The target was a FAS1 domain-containing protein from Bacteroidota. Its binding site was a broad surface made mostly of loops and strands, and the binder was a minibinder of 75 residues.

Target sequence: MTRKIKILTAVSALMLLATVACKKSYTIGGSTFTAQVNMTTYDYLKTNHLFDTLVMMIDKAGLKDELNQAGTFFAFSNYSIRNYVNAKGDDLRIIRNNENMPYTFDSLNLPALKDSLRSYMFTDRFTRDNITRNGLWRPSRNGEYRLMQLIPTTDYTNQNVFTTEPQYIYFTKIIALPGHPVPADSTQLPSVVDEQRLGNLCQTTGIITTTGVLHVLANSHTFNFYDNNH

Starting binder sequence: MDRELIEKAKKVALKYLKEKFGIEAEVVGEPVIFEDNVLFVAKPKNIDEGIYLFVTVNLDGLEDLIEVQAGEKKS

Nothing was measured at the bench: every structure and outcome here came from computational prediction.

At the start, binder L39, V41, Y52 and F54 covered a hydrophobic patch formed by target Y156, F162 and P166. Binder F21, I23, L53 and V68 gathered around target F33, while binder L65 lay against target F51 and T204. Among the polar contacts, binder E67 formed a salt bridge with target R128. Each round edited the best binder so far, called the incumbent.

Round 1 tried E30->K, E35->D and G71->S, and predicted binding rose. In a binder loop, the shorter D35 kept the hydrogen bond to target S220 and added one to its backbone. On strand 5, where glycine had only grazed target T164, S71 rested against it and hydrogen-bonded to target T163 and T164. Binder position 30 had no stable contact before or after. The added hydrogen bonds plausibly helped, though no edit was tested alone. All three were carried forward.

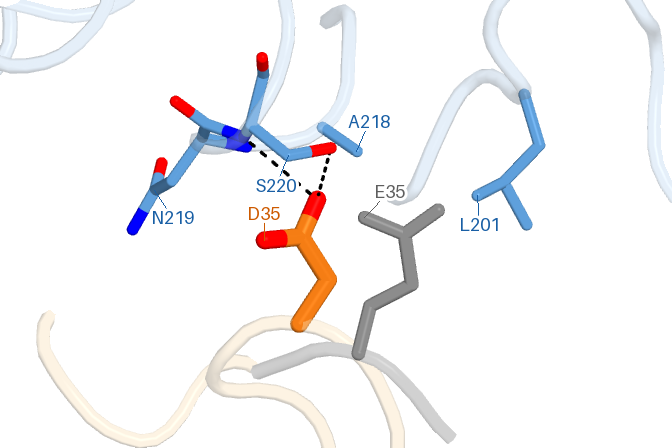
Binder edit E35->D, with the old side chain in gray, the new one in orange, and target L201, A218, N219 and S220 in blue. The close-ups each come from a single predicted structure, whose polar contacts are dashed; the text goes by what most predictions agree on, which may be fewer bonds.

In round 2, the K43->E and Y52->F variant, set against the incumbent, was a stronger predicted binder. Binder position 43, on strand 3, made no lasting contact with either charge. On strand 4, F52 lay against target V161 and F162 just as tyrosine had. Shedding a hydroxyl may suit such nonpolar neighbours, but these contacts did not clearly explain the gain. Both edits were kept.

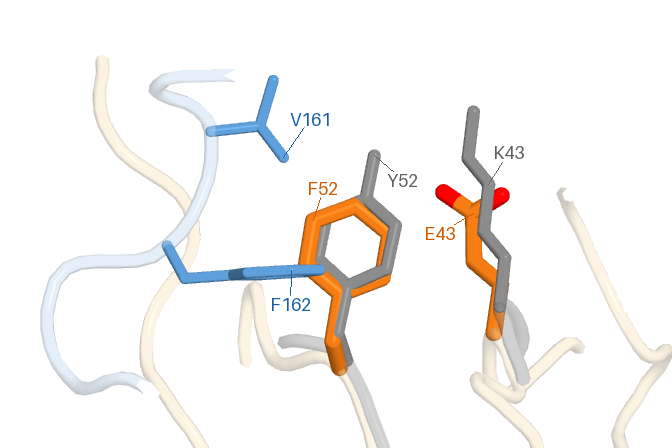
Binder edits Y52->F and K43->E, with target V161 and F162.

The short version for round 3, E67->D and S71->N: likely much worse binding. On strand 5, D67 retained the salt bridge to target R128 but no longer packed against target T205 or bonded to its backbone, as might follow from a side chain one carbon shorter. Binder N71 exchanged serine's hydrogen bonds for one to the backbone of target E165. Either edit could have been costly, and neither was kept.

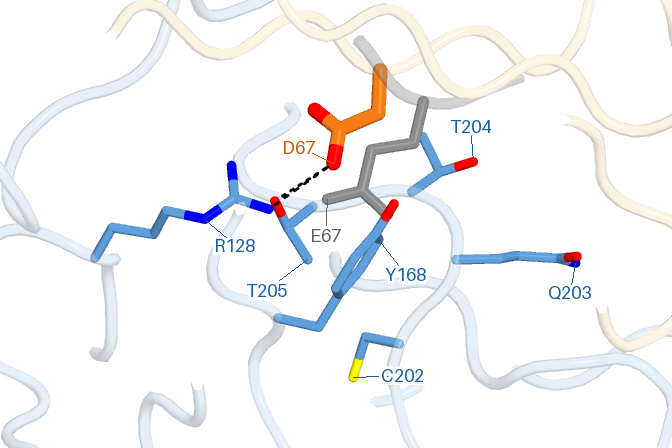
Binder edit E67->D, with target R128, Y168, T204 and T205.

The round 4 variant, G29->L and F54->A, looked like a better binder than the incumbent in the model. Binder G29, in a loop, had made no stable contact, whereas leucine reached target Y156 and F162. On strand 4, A54 stayed against target P166 but gave up the ring's contacts with target F162 and E165. The backbones of binder K30 and K73 also gained hydrogen bonds to target Y156 and T163, respectively. One reading is that the pair redistributed hydrophobic bulk, covering the same patch from another direction. Both edits entered the incumbent.

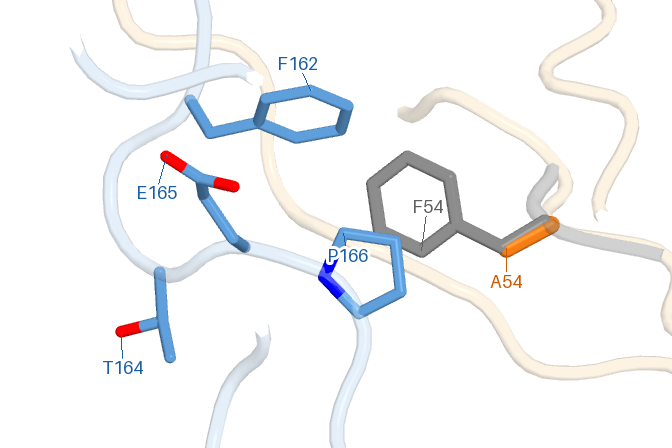
Binder edit F54->A, with target F162, T164, E165 and P166.

Round 5 tried G22->W and V68->A, and modelled binding dropped sharply. Binder G22 had sat in a loop without a lasting contact, while V68, on strand 5, had touched target F33. The variant could not be placed reliably on the target, so there were no new contacts to interpret. A strained loop or thinner packing around target F33 were only possibilities. The incumbent stood.

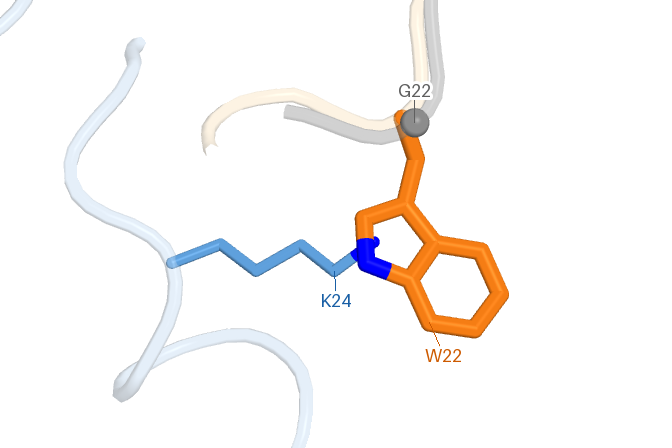
Binder edit G22->W, with the variant overlaid on the earlier design's pose and target K24 drawn.

In round 6, the L29->I and D36->I variant was predicted to bind far more weakly than the incumbent. Binder I29 touched target Y156 and V161 rather than Y156 and F162, and neighbouring K30 lost its backbone hydrogen bond. Isoleucine branches closer to the backbone than leucine, so the two need not fit the same space. In another binder loop, I36 still met target N219 but could not supply aspartate's hydrogen bond. Both edits were discarded.

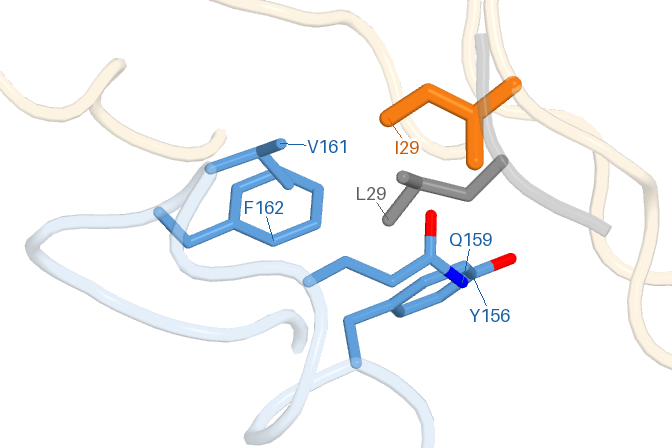
Binder edit L29->I, with target Y156, Q159, V161 and F162.

The short version for round 7, D60->Y and K74->R: likely no change in binding. Binder Y60 kept the packing against target L50 and Y79 but lost the hydrogen bond to Y79. Near the binder's C-terminus, R74 preserved lysine's contacts with target N160, V161 and F162 and added a hydrogen bond to the F162 backbone. The two loop edits may have cancelled out, or each may have mattered little. Neither was adopted.

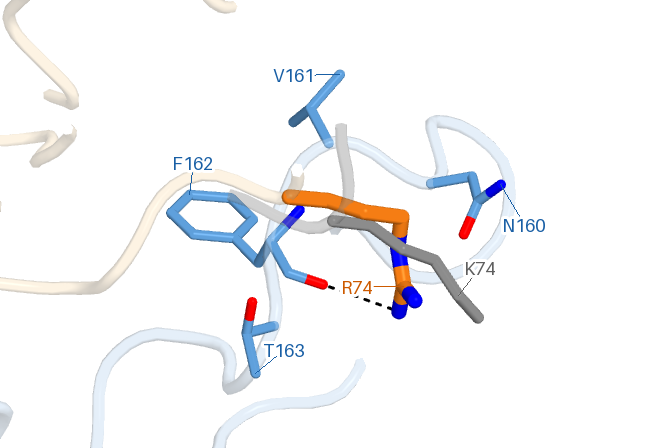
Binder edit K74->R, with target N160, V161, F162 and T163.

The round 8 variant, K30->M, P31->E and D64->K, looked like a much worse binder in the prediction. All three edits lay in loops. Binder E31 gained a hydrogen bond to target T157, and K64 bonded to target Y44 and T47. However, binder M30 lacked the backbone bond to target Y156, and binder L29 came away from target Y156 and F162. Since proline restricts a backbone, its removal may have loosened this loop. The new polar contacts evidently did not compensate, and the edits were dropped.

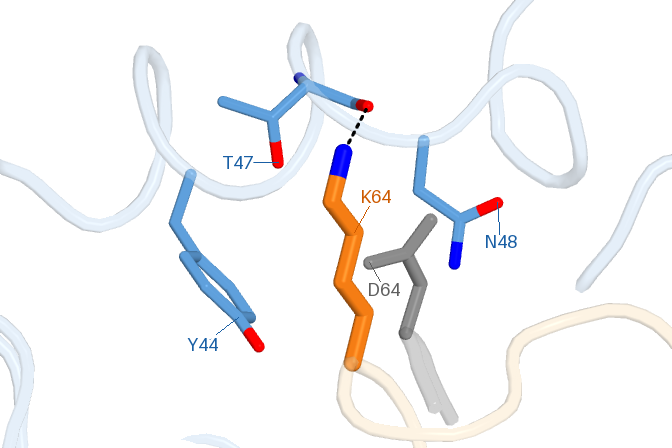
Binder edit D64->K, with target Y44, T47 and N48.

Round 9 tried L65->Q, E67->Y and S71->N, and computed binding fell. Binder Q65 only brushed target F51 and T204, where leucine had been seated. Binder Y67 hydrogen-bonded to target R128 but, being neutral, could not form the salt bridge. Binder N71 kept serine's contact with target F162 and added target P166. The lost hydrophobic packing and charge pairing were both plausible causes. The incumbent remained.

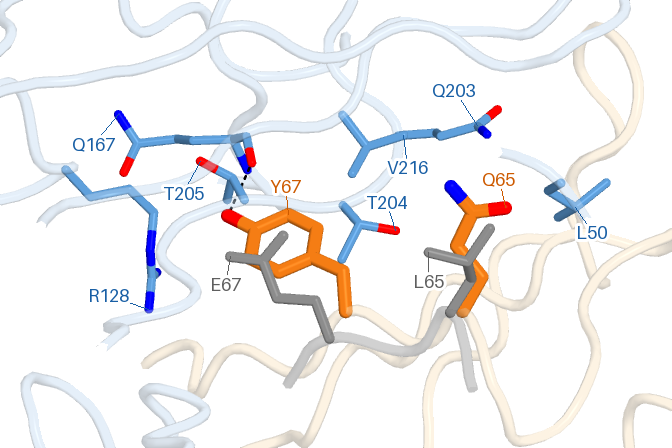
Binder edits E67->Y and L65->Q, with target L50, R128, Q167, T204 and T205.

In round 10, the N37->D and E67->R variant, set against the incumbent, was a far weaker predicted binder. Binder R67 put a positive charge beside target R128, replacing attraction with probable repulsion, and lost the hydrogen bonds to target T205. On strand 3, D37 lost asparagine's hydrogen bond to target Q203. Binder T56 also parted from target Y168. The charge reversal was the natural suspect, although it was not isolated, and neither edit was kept.

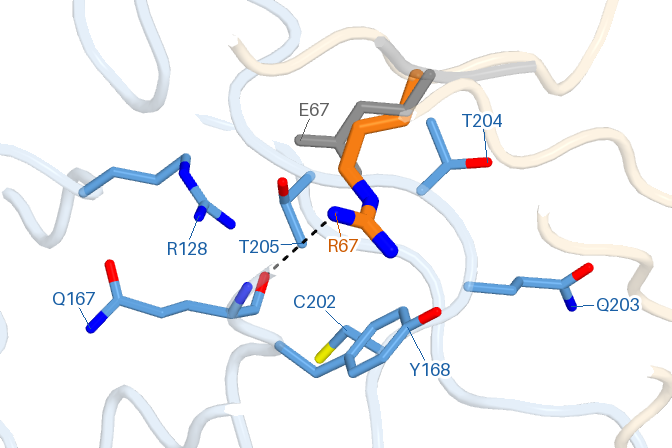
Binder edit E67->R, with target R128, Y168, Q203 and T205.

The short version for round 11, G22->D, F52->Y and A54->K: likely much worse binding. Binder D22 only skimmed target K24, Y52 still met target V161 and F162, and K54 still met target P166. Binder Q69 lost a hydrogen bond to target R128, but the contacts changed too little to explain so large a fall. A lysine beside a nonpolar patch may have paid a price for shedding water. The edits were set aside.

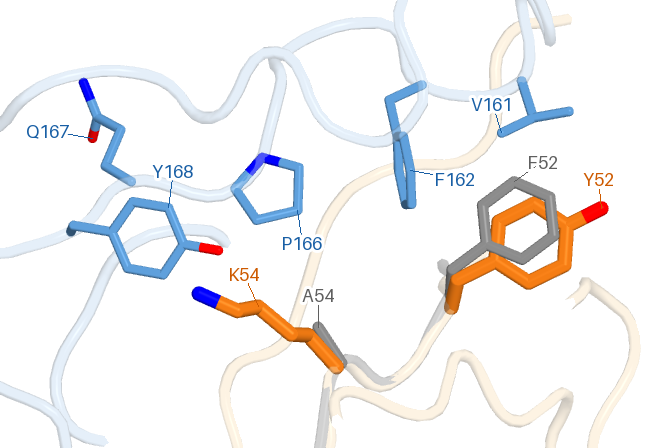
Binder edits F52->Y and A54->K, with target V161, F162, P166 and Y168.

The round 12 variant, V32->Y, S71->F and E72->I, looked far worse than the incumbent in modelled binding. On strand 2, Y32 gained a hydrogen bond to target D155 but left target Y156. On strand 5, F71 spread across target G29, F162 and T164 through P166, while I72 reached target I28 and kept its backbone pairing with target T163. Meanwhile, binder L29, L65 and Q69 lost their packing against target F162, F51 and P166, respectively. The larger rings may have made their contacts at the expense of the wider fit. None of the edits was retained.

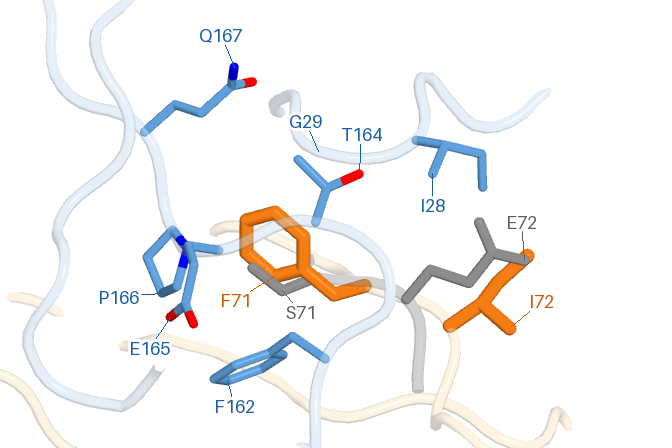
Binder edits S71->F and E72->I, with target I28, G29, F162, T164 and P166.

Round 13 tried L65->S and K74->E, and predicted binding dropped steeply. Binder S65 hydrogen-bonded to target T204 but no longer reached target F51. Binder E74 lost the hydrogen bond to target N160 and the contact with target F162. The whole binder shifted, drawing its F21 and I23 away from target F33. Weakening two separate footholds may have unseated it, and the incumbent stayed.

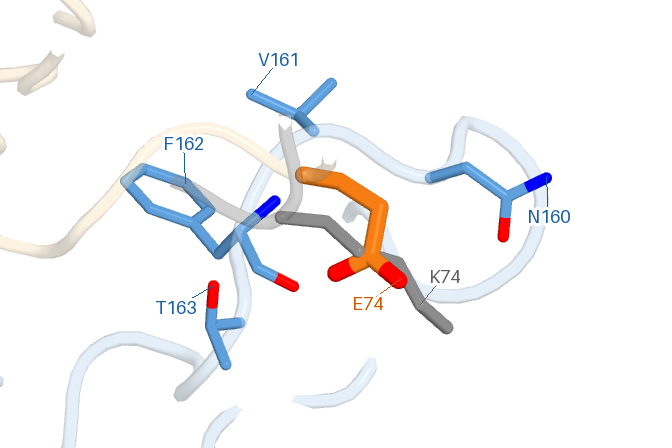
Binder edit K74->E, with target N160, V161, F162 and T163.

In round 14, the F21->V and E67->D variant was computed to be a weaker binder than the incumbent. On helix 1, the smaller V21 still touched target F33, but binder I23 no longer did. As in round 3, binder D67 held the salt bridge while losing the packing and backbone hydrogen bond at target T205. The repetition suggested that reach mattered as well as charge, though aspartate was never tested alone. Neither edit was carried forward.

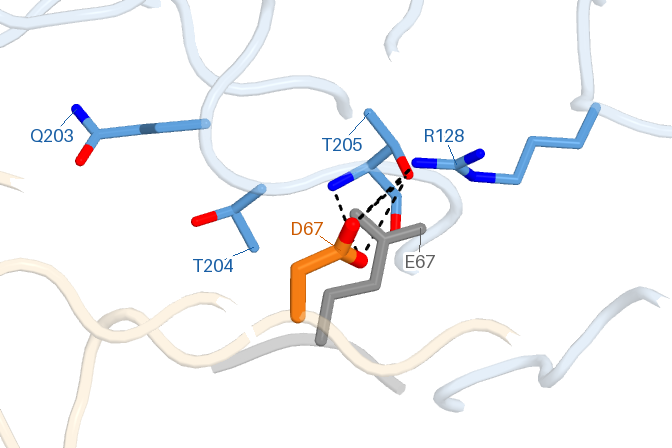
Binder edit E67->D, with target R128, Q203, T204 and T205.

The short version for round 15, K20->H and F52->K: likely worse binding. Binder position 20, on helix 1, had no stable contact in either form. Binder K52 still lay against target V161 and F162, but offered a flexible, charged chain where a flat nonpolar ring had been, probably a poorer match. Binder L29 also lost touch with target F162, and binder Q69 lost its bond to target R128. The incumbent was unchanged.

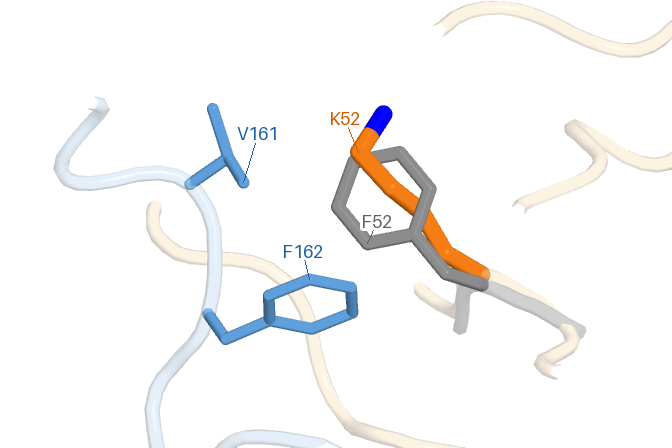
Binder edit F52->K, with target V161 and F162.

The round 16 variant, Y16->E, F21->Q and L65->F, looked like a worse binder in the model. On helix 1, E16 lost tyrosine's glancing contact with target A35, and Q21 set a polar amide against target F33, from which binder I23 withdrew. Binder F65 kept target F51 and reached target L50, S77, Q203 and V216, but left T204. Poorer packing around target F33 may have outweighed this wider footprint, though the edits could not be judged separately. They were not kept.

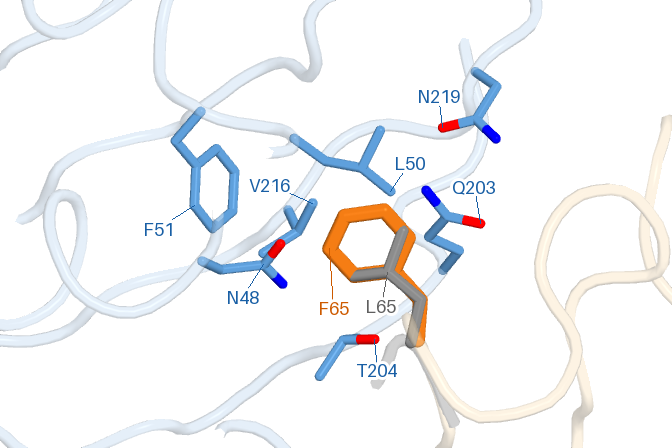
Binder edit L65->F, with target L50, F51, Q203, T204 and V216.

The best design overall was the one from round 4, carrying G29->L, E30->K, E35->D, K43->E, Y52->F, F54->A and G71->S. It was predicted to bind far better than the starting design, with a confidently modelled interface.

Final binder sequence: MDRELIEKAKKVALKYLKEKFGIEAEVVLKPVIFDDNVLFVAEPKNIDEGIFLAVTVNLDGLEDLIEVQASEKKS

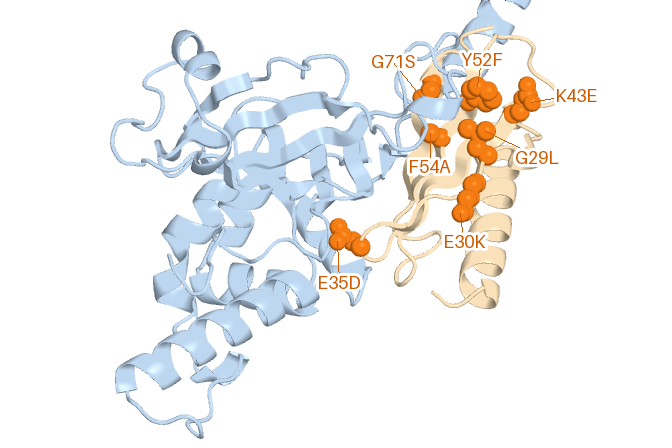
The whole final complex, with the target in pale blue, the binder in pale orange, and side chains that differ from the start as orange spheres.

Because edits always came in groups, the preferences at single positions remained inferences. The predictions favored nonpolar cover for target Y156, V161, F162 and P166, supplied by binder L29, V32, L39, V41 and F52, with a small alanine at 54 accompanying the leucine at 29. They also favored keeping binder F21, I23, L53 and V68 around target F33, and a leucine at binder position 65 against target F51.

Among polar contacts, the predictions favored glutamate at binder position 67, with the charge to pair with target R128 and the length to reach the backbone of target T205. Binder D35, D36, N37 and T56 supplied hydrogen bonds to target S220, N219, Q203 and Y168, respectively. The binder's tail paired backbone to backbone with target V161 and T163, and fared best with a small serine at 71 and lysine or arginine at 74.

The predictions went against variants that placed charge at binder positions 52 or 54, replaced E67, disturbed the loop from 29 to 31, enlarged residue 71, or made 21 or 65 smaller or more polar. Several of those variants gained contacts, but the model generally preferred designs that kept the hydrophobic patches covered and the existing polar network intact.